# Antibody substitutions against a bacterial nuclear transport factor 2 family protein

A tryptophan on a strand marks the binding site on this target, a bacterial nuclear transport factor 2 family protein. Nearby, a helix presents a phenylalanine, small alanines and several polar side chains. All structures and outcomes described here come from computation rather than measurement.

Target sequence: MTMTRKEAPQWLLDFWKEIDNKTFGKGFDCFAEDATCHLGIAAWKGREAIRENLRAFIDTGFTAHHDVLEYWDGGSLKIFRGIVTMTPDDPAKPVVKPVMTHFFYMDEANPEQVRSWIGSVGPIAF

Starting antibody Fv: VH: EVQLVESGGGLVQPGGSLRLSCAASGFTLKYFLMNWVRQAPGKGLEWVGFINAPSNGDTTEYSTSVKGRFTISRDNSKNTLYLQMNSLRAEDTAVYYCARLTSLIQQLFWGQGTLVTVSS VL: DIQMTQSPSSLSASVGDRVTITCRASSSEYSVHWYQQKPGKAPKLLIYDTSVLESGVPSRFSGSGSGTDYTLTISSLQPEDFATYYCQQIESGRLTFGQGTKLEIK

Predicted complex (target, then binder):
């Protein structure tokens, strides 16, 4: 499998904007309906579970901003790394900028959709 | 606004049954693992059990103290969690809380609690 | 099945004291949460993920630990800190609580 470095695709940017803007809308359509996600110790099955569990996490009281620094396309596997800036609603808490790494395994039958998302973000301290 | 409101508590005789409800608002309950936790008067917190999201097959787990007597269920059309308690004993007297798990950070969001008293 | 054992079970202290409460798990944990509970109230999350303060929690509270041993520290006890404290962990959705530490005014 050959990995090619590219600019971040619009679907990835649209997905992160749903989280950053707290809209949680159709930018999640990049996931297959039954997609899976492992993010740290969390495991979610289904596009709607991914959306709603991410909403619940954001609702604990911060605003995120995702910056993609590298994007690599191998066709069936897409990898990116970046930084997520987390700004707590509580001004007494520090802004943190953990590094993030995400693996997106595309669906064989519908290669425009993500089948499996495996991500790591760390460390998070507010 | 996210809320969990327990109801259905009250006085019941040993050997009796009672069904607790936990109404969720501000989020869709079916996408989350949901717990019941209880606290007997003057005692510590005790896990009762959980029900997983439907995408994980609605699997349930129970503490050994209630297994076989209590059943957790969910009505997604009413956005409501239930605890069916059968064969109640005096040691089941407690405030019962429902709680939503935010699994990314393993954080619980708690309801207000409802009191169950098992006494003759 | 994981057991969480807190020490001490109860503690008398004065305003201004430094207080340390420990929590020991029967097997290695990923992280631990700490709750504060006052009589007649639901537990309040104080610290999550071992060391991260919940919003609105004063900086006099701190948490640390790894593996099987975790601590909650109050650097300068205030009148409103007299409460019962619980450590808690989650494994595969199952919750385990320590038995609690009751912190009383001396």
């Amino acid at each position: 499998m050959t990995m090619t470095r590219k600019e971040a695709p619009q679907w990835l940017l649209d997905f992160w904007k749903e989280i950053d803007n707290k809209t949680f809308g159709k930018g999640f359509d990049c996931f297959a309906e039954d997609a899976t996600c492992h993010l740290g110790i969390a495991a979610w099955k289904g596009r709607e579970a991914i959306r709603e569990n991410l909403r619940a996490f954001i609702d604990t009281g911060f605003t995120a901003h995702h910056d993609v620094l590298e994007y690599w396309d191998g066709g069936s596997l897409k990898i990116f790394r970046g930084i997520v800036t987390m700004t707590p609603d509580d001004p007494a808490k520090p802004v943190v900028k953990p590094v993030m790494t995400h693996f997106f395994y595309m669906d064989e039958a519908n290669p425009e959709q993500v089948r499996s998302w495996i991500g790591s973000v760390g460390p998070i301290a507010f | 606004e996210v809320q969990l409101v327990e109801s259905g508590g009250g006085l019941v005789q040993p050997g009796g049954s009672l069904r607790l409800s936990c109404a969720a608002s501000g989020f869709t309950l079916k996408y989350f693992l949901m717990n019941w936790v209880r606290q007997a008067p003057g005692k510590g917190l005790e896990w009762v059990g959980f029900i997983n999201a439907p995408s994980n097959g609605d699997t349930t787990e129970y503490s050994t103290s209630v297994k076989g007597r209590f059943t957790i269920s969910r009505d997604n059309s009413k956005n409501t969690l239930y605890l069916q308690m059968n064969s109640l004993r005096a040691e089941d007297t407690a405030v019962y809380y429902c709680a939503r798990l935010t699994s990314l950070i393993q954080q619980l969001f708690w309801g207000q609690g409802t009191l169950v008293t098992v006494s003759s | 099945d994981i057991q969480m054992t807190q020490s001490p079970s109860s503690l008398s202290a004065s305003v201004g004291d430094r207080v340390t409460i420990t929590c020991r798990a029967s097997s290695s944990e990923y992280s631990v949460h700490w709750y504060q509970q006052k009589p007649g109230k639901a537990p309040k999350l104080l610290i999550y993920d071992t060391s991260v303060l919940e919003s609105g929690v004063p900086s006099r509270f701190s948490g640390s630990g790894s593996g099987t041993d975790y601590t909650l520290t109050i650097s300068s006890l205030q009148p409103e800190d007299f409460a019962t404290y619980y450590c808690q962990q989650i494994e595969s959705g199952r919750l385990t609580f320590g038995q609690g530490t009751k912190l009383e005014i001396k």

Numbering is sequential along each chain, and antibody residues are labelled heavy or light. Initially, the third heavy loop meets target Trp44 and Phe57, the first lies along the helix, and the second reaches target Lys45. The second light loop touches target loops.

## Serine in place of heavy Phe32, phenylalanine in place of heavy Leu104

This mutant is predicted to be very harmful relative to the start. Originally, heavy Phe32 rests against target Glu52, Asn53 and Ala56, while heavy Leu104 nestles among target Leu39, Ala42, Trp44 and Phe57. The mutant cannot be placed reliably, so lost helix coverage and crowding are only possible explanations.

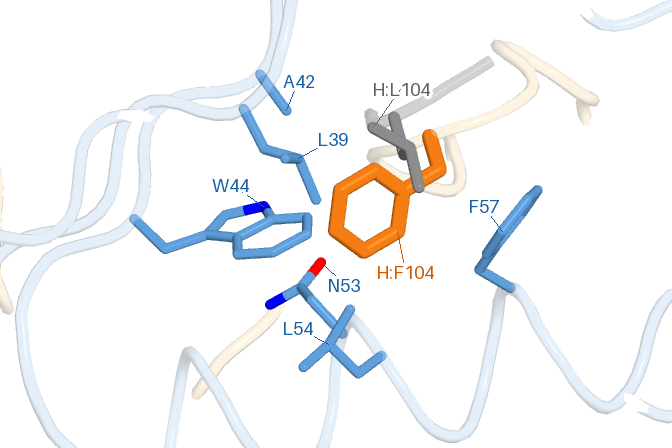
Phenylalanine (new, orange) in place of heavy Leu104 (old, gray), overlaid on the earlier pose near target Trp44 and Phe57 (blue). These views use one predicted model apiece and draw its polar contacts as dashes; the text follows the consensus of the predictions, so the two can differ.

## Tryptophan in place of heavy Ser55, leucine in place of light Ser55

The pair is predicted to be harmful. Heavy Ser55 hydrogen-bonds to the backbone of target Lys45, and light Ser55 grazes target Asp90 and Lys93. Bulky hydrophobic groups may suit these polar surroundings poorly, although the new contacts are uncertain.

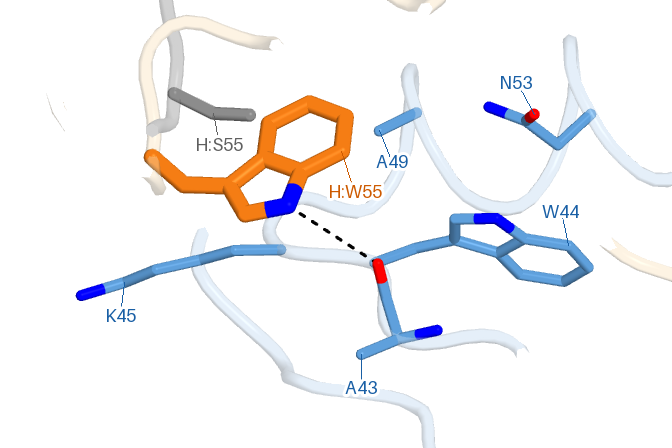
Tryptophan in place of heavy Ser55, near target Trp44 and Lys45.

## Arginine in place of heavy Leu104, methionine in place of light Leu53

These substitutions are predicted to be very harmful. No dependable pose emerges, but arginine would bring charge into the hydrophobic patch around target Trp44, where shedding water is costly. Light Leu53 bonds to target Lys93 through its backbone, which methionine could also do.

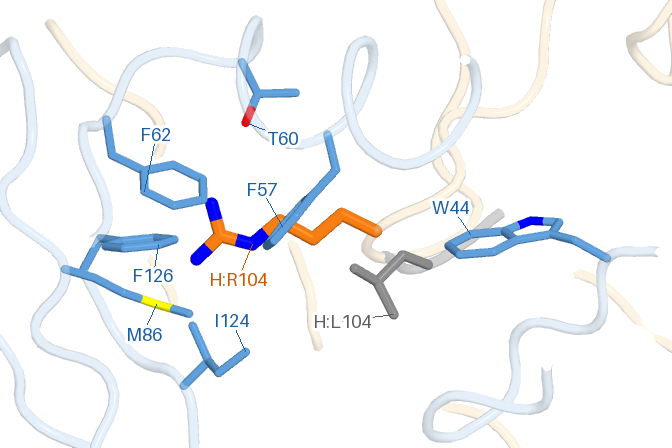
Arginine in place of heavy Leu104, overlaid on the earlier pose near target Trp44 and Phe57.

## Tyrosine in place of both heavy Gln107 and light Ser55

Together, the tyrosines are predicted to be very harmful. Heavy Gln107 only brushes target Thr60, as light Ser55 does target Asp90 and Lys93. These margins may lack room for rings, but the mutant's placement is too uncertain to tell.

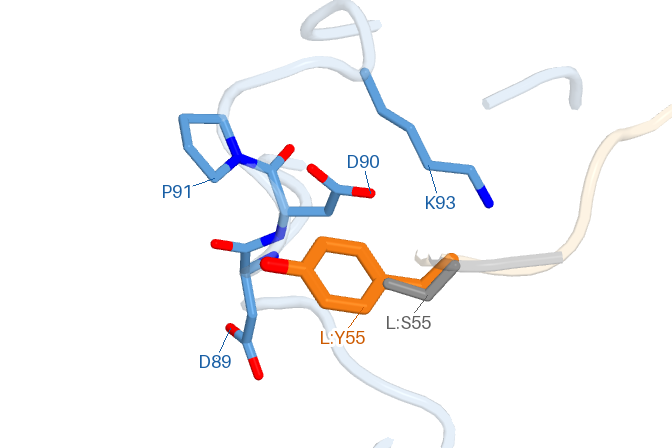
Tyrosine in place of light Ser55, overlaid on the earlier pose near target Asp90 and Lys93.

## Isoleucine in place of heavy Thr102, glutamine in place of light Glu54

This combination is predicted to be very helpful and becomes the best design so far. Heavy Ile102 contacts target Ala56 and Phe57 as threonine does, but trading a hydroxyl for hydrocarbon plausibly suits these nonpolar partners. Light Gln54 drops a charge and still skims target Lys93, while heavy Ser55 loses its hydrogen bond. Neither substitution can be credited alone.

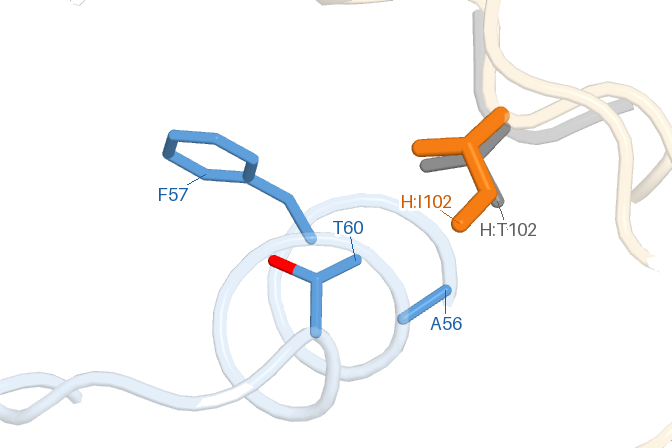
Isoleucine in place of heavy Thr102, near target Ala56 and Phe57.

## Isoleucine in place of heavy Pro54, aspartate in place of heavy Ser55

The mutant is predicted to be helpful, and both substitutions carry forward. Heavy position 54 makes no lasting target contact before or after. Heavy Asp55 keeps the contact with target Lys45, restores the hydrogen bond to its backbone and also reaches target Ala49. A negative charge near lysine may contribute, as may a loop freed from proline.

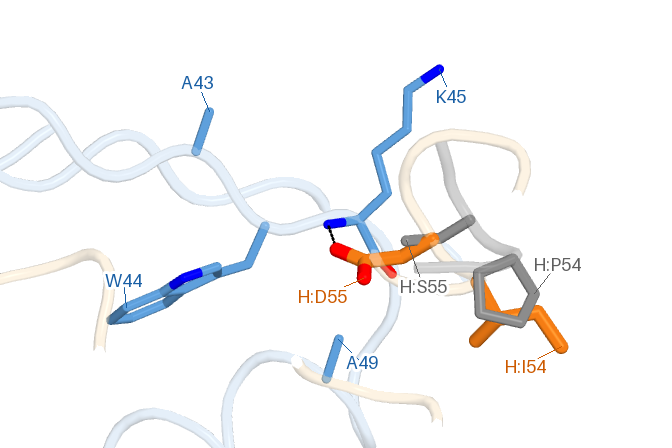
Isoleucine and aspartate in place of heavy Pro54 and Ser55, near target Lys45 and Ala49.

## Phenylalanine in place of heavy Ile102, tryptophan in place of light Gln54

Against the best design so far, this pair is predicted to be very harmful. Heavy Phe102 still meets target Ala56 and Phe57, whereas light Trp54 has no stable partner. Heavy Leu104 loses target Trp44, heavy Ile105 loses target Phe57, and light Val52 loses target Phe126, suggesting that added bulk displaces neighbours.

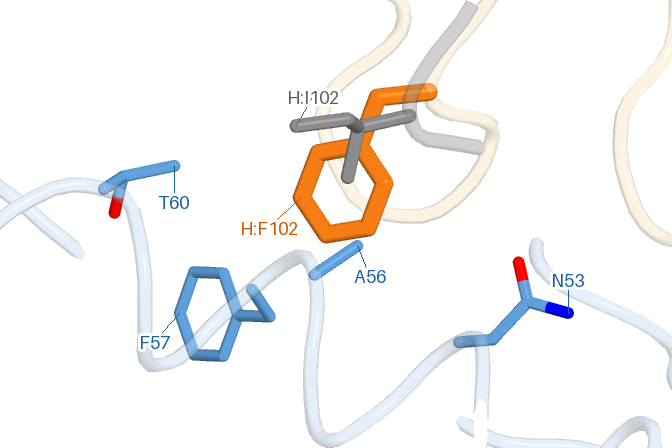
Phenylalanine in place of heavy Ile102, near target Ala56 and Phe57.

## Histidine in place of heavy Tyr31, valine in place of heavy Gln106

The double substitution is predicted to be very harmful. Like tyrosine, heavy His31 lies against target Glu48, Ala49 and Glu52, its backbone bonding to target Asn53. Heavy Val106 retains target Ile41, so local contacts do not explain the result. Elsewhere, heavy Asp55 loses its hydrogen bond and light Val52 leaves target Phe126.

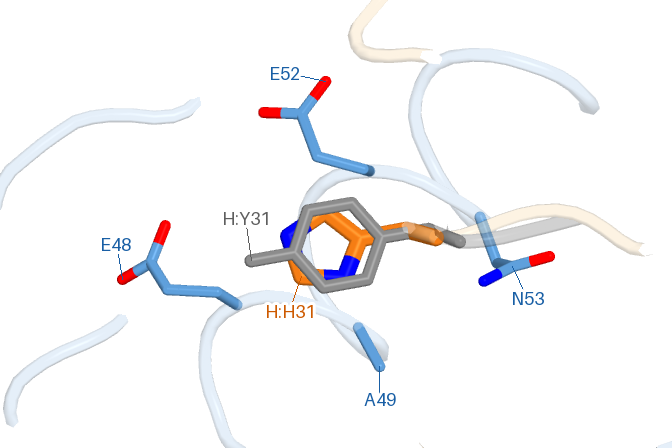
Histidine in place of heavy Tyr31, near target Glu48, Ala49 and Glu52.

## Alanine in place of heavy Tyr31, leucine in place of heavy Phe32

Removing both rings is predicted to be very harmful. Heavy Ala31 loses target Ala49 and the bond to target Asn53, while heavy Leu32 exchanges target Ala56 for Glu52. Heavy Asp55 loses its hydrogen bond and target Ala49, and heavy Leu104 loses target Ala42. New helix contacts from heavy Thr28, Arg100 and Ser103 apparently fail to compensate.

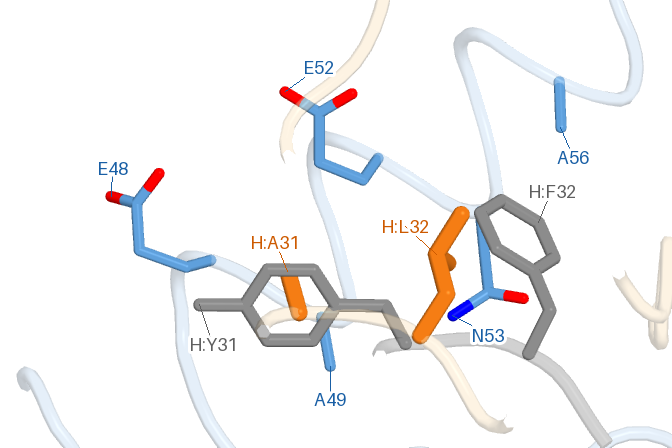
Alanine and leucine in place of heavy Tyr31 and Phe32, near target Ala49, Glu52 and Asn53.

## Serine in place of heavy Asp55, leucine in place of heavy Ile105

This mutant is predicted to be harmful. Heavy Ser55 keeps the bond to target Lys45, which therefore does not require aspartate, but loses target Ala49. Heavy Leu105 touches target Thr60 as well as Phe57, and heavy Phe32 gains target Glu52. Losing aspartate's charge and reach, or isoleucine's shape, may outweigh these additions.

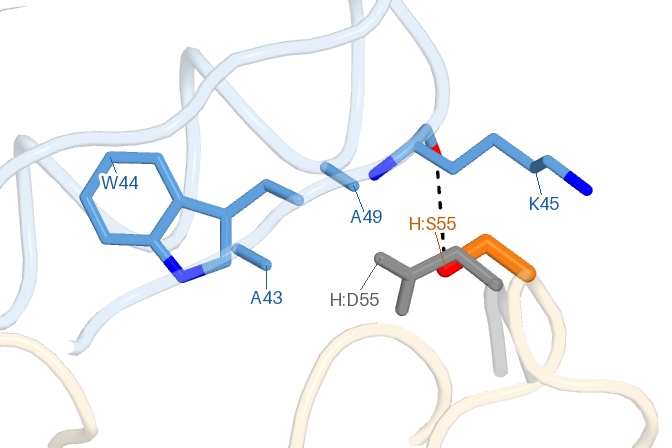
Serine in place of heavy Asp55, near target Lys45 and Ala49.

## Methionine in place of both heavy Asp55 and light Leu53

The two methionines are predicted to be harmful. Heavy Met55 still touches target Lys45 and Ala49 but forms no hydrogen bond, hinting that packing alone is insufficient here. Light Met53 preserves its backbone bond to target Lys93, though light Val52 loses target Phe126.

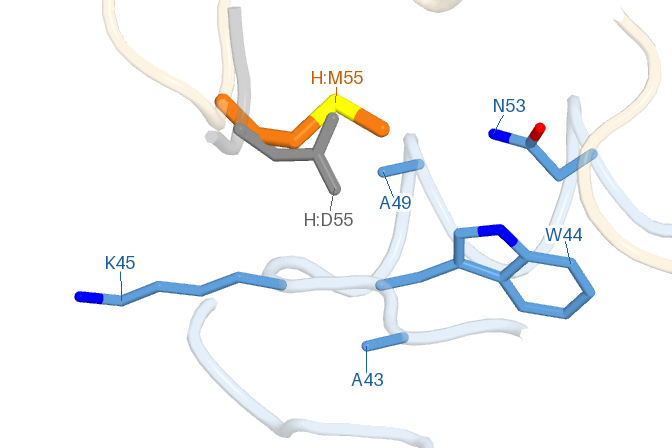
Methionine in place of heavy Asp55, near target Lys45 and Ala49.

## Lysine in place of heavy Tyr31, tryptophan in place of heavy Leu104

Jointly, these substitutions are predicted to be very harmful. The new contacts cannot be assigned with confidence. Lysine might complement target Glu48 and Glu52 but lacks tyrosine's flat face, and tryptophan may overfill leucine's space by target Trp44 and Phe57.

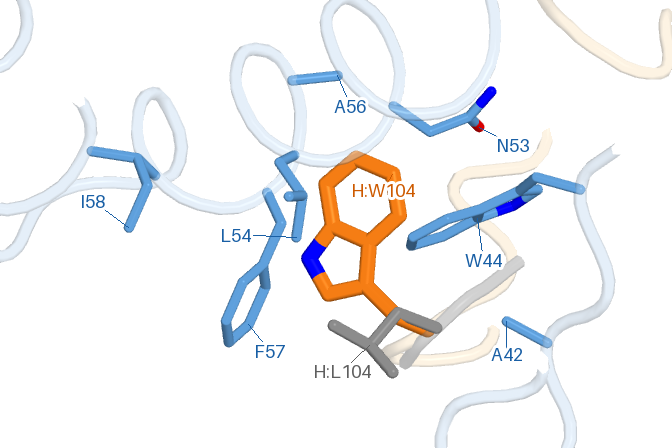
Tryptophan in place of heavy Leu104, overlaid on the earlier pose near target Trp44 and Phe57.

## Valine in place of heavy Phe32, proline in place of heavy Asp55

This combination is predicted to be very harmful and yields no trustworthy pose. Valine may cover target Asn53 and Ala56 less fully than phenylalanine. Proline constrains the loop, and its side chain cannot hydrogen-bond to target Lys45.

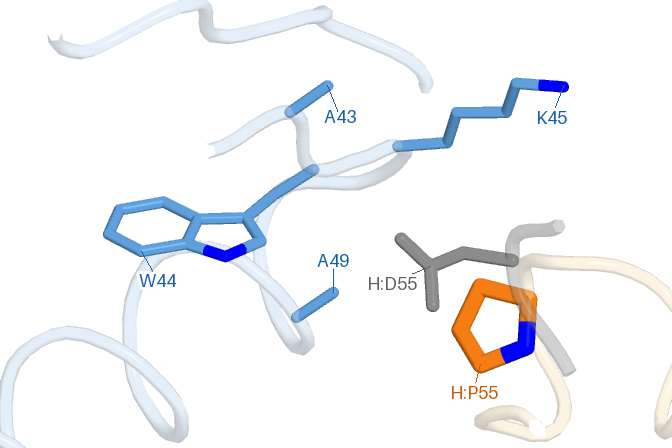
Proline in place of heavy Asp55, near target Lys45 and Ala49.

## Leucine in place of heavy Ile102, phenylalanine in place of light Leu53

The pair is predicted to be harmless but offers no clear gain, and is not carried forward. Heavy Leu102 keeps target Ala56 and Phe57, consistent with a site that accepts medium aliphatic groups. Light Phe53 loses the backbone bond to target Lys93, suggesting that this bond is dispensable.

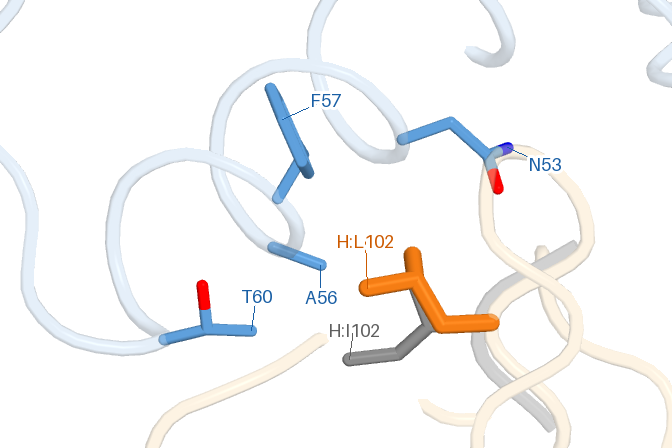
Leucine in place of heavy Ile102, near target Ala56 and Phe57.

## The final design and the target's preferences

The best design overall has isoleucine in place of heavy Pro54 and Thr102, aspartate in place of heavy Ser55, and glutamine in place of light Glu54. Together these are predicted to be very helpful, and the interface is modelled with confidence.

Final sequence: VH: EVQLVESGGGLVQPGGSLRLSCAASGFTLKYFLMNWVRQAPGKGLEWVGFINAIDNGDTTEYSTSVKGRFTISRDNSKNTLYLQMNSLRAEDTAVYYCARLISLIQQLFWGQGTLVTVSS VL: DIQMTQSPSSLSASVGDRVTITCRASSSEYSVHWYQQKPGKAPKLLIYDTSVLQSGVPSRFSGSGSGTDYTLTISSLQPEDFATYYCQQIESGRLTFGQGTKLEIK

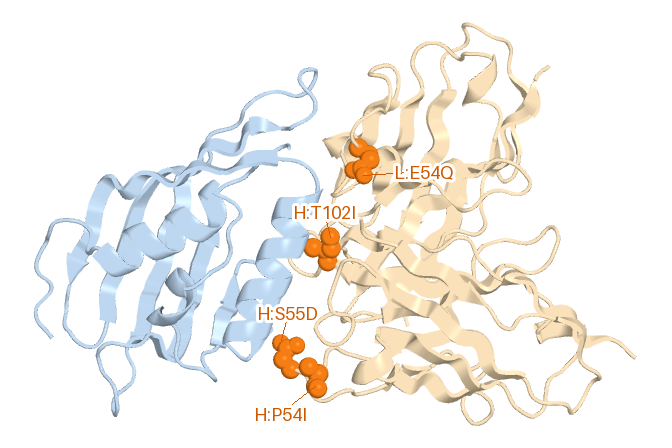
The final complex, with the target pale blue, the antibody pale orange and substituted side chains as orange spheres.

The predictions favor an aliphatic centre: heavy Leu104 against target Leu39, Ala42, Trp44 and Phe57, heavy Ile105 beside target Phe57, and isoleucine or leucine at heavy 102. They also favor aromatic heavy Tyr31 and Phe32 along the helix, and a short hydrogen-bond acceptor, preferably aspartate, at heavy 55 beside target Lys45. Heavy Ser103 bonds to target Trp44, while heavy Gln106 and light Val52 contact target loops.

Because substitutions come in pairs, these individual preferences remain inferences. The predictions weigh against large rings at heavy 102 or 104, positive charge at heavy 104, smaller replacements for the two helix-facing aromatics, and nonpolar residues at heavy 55.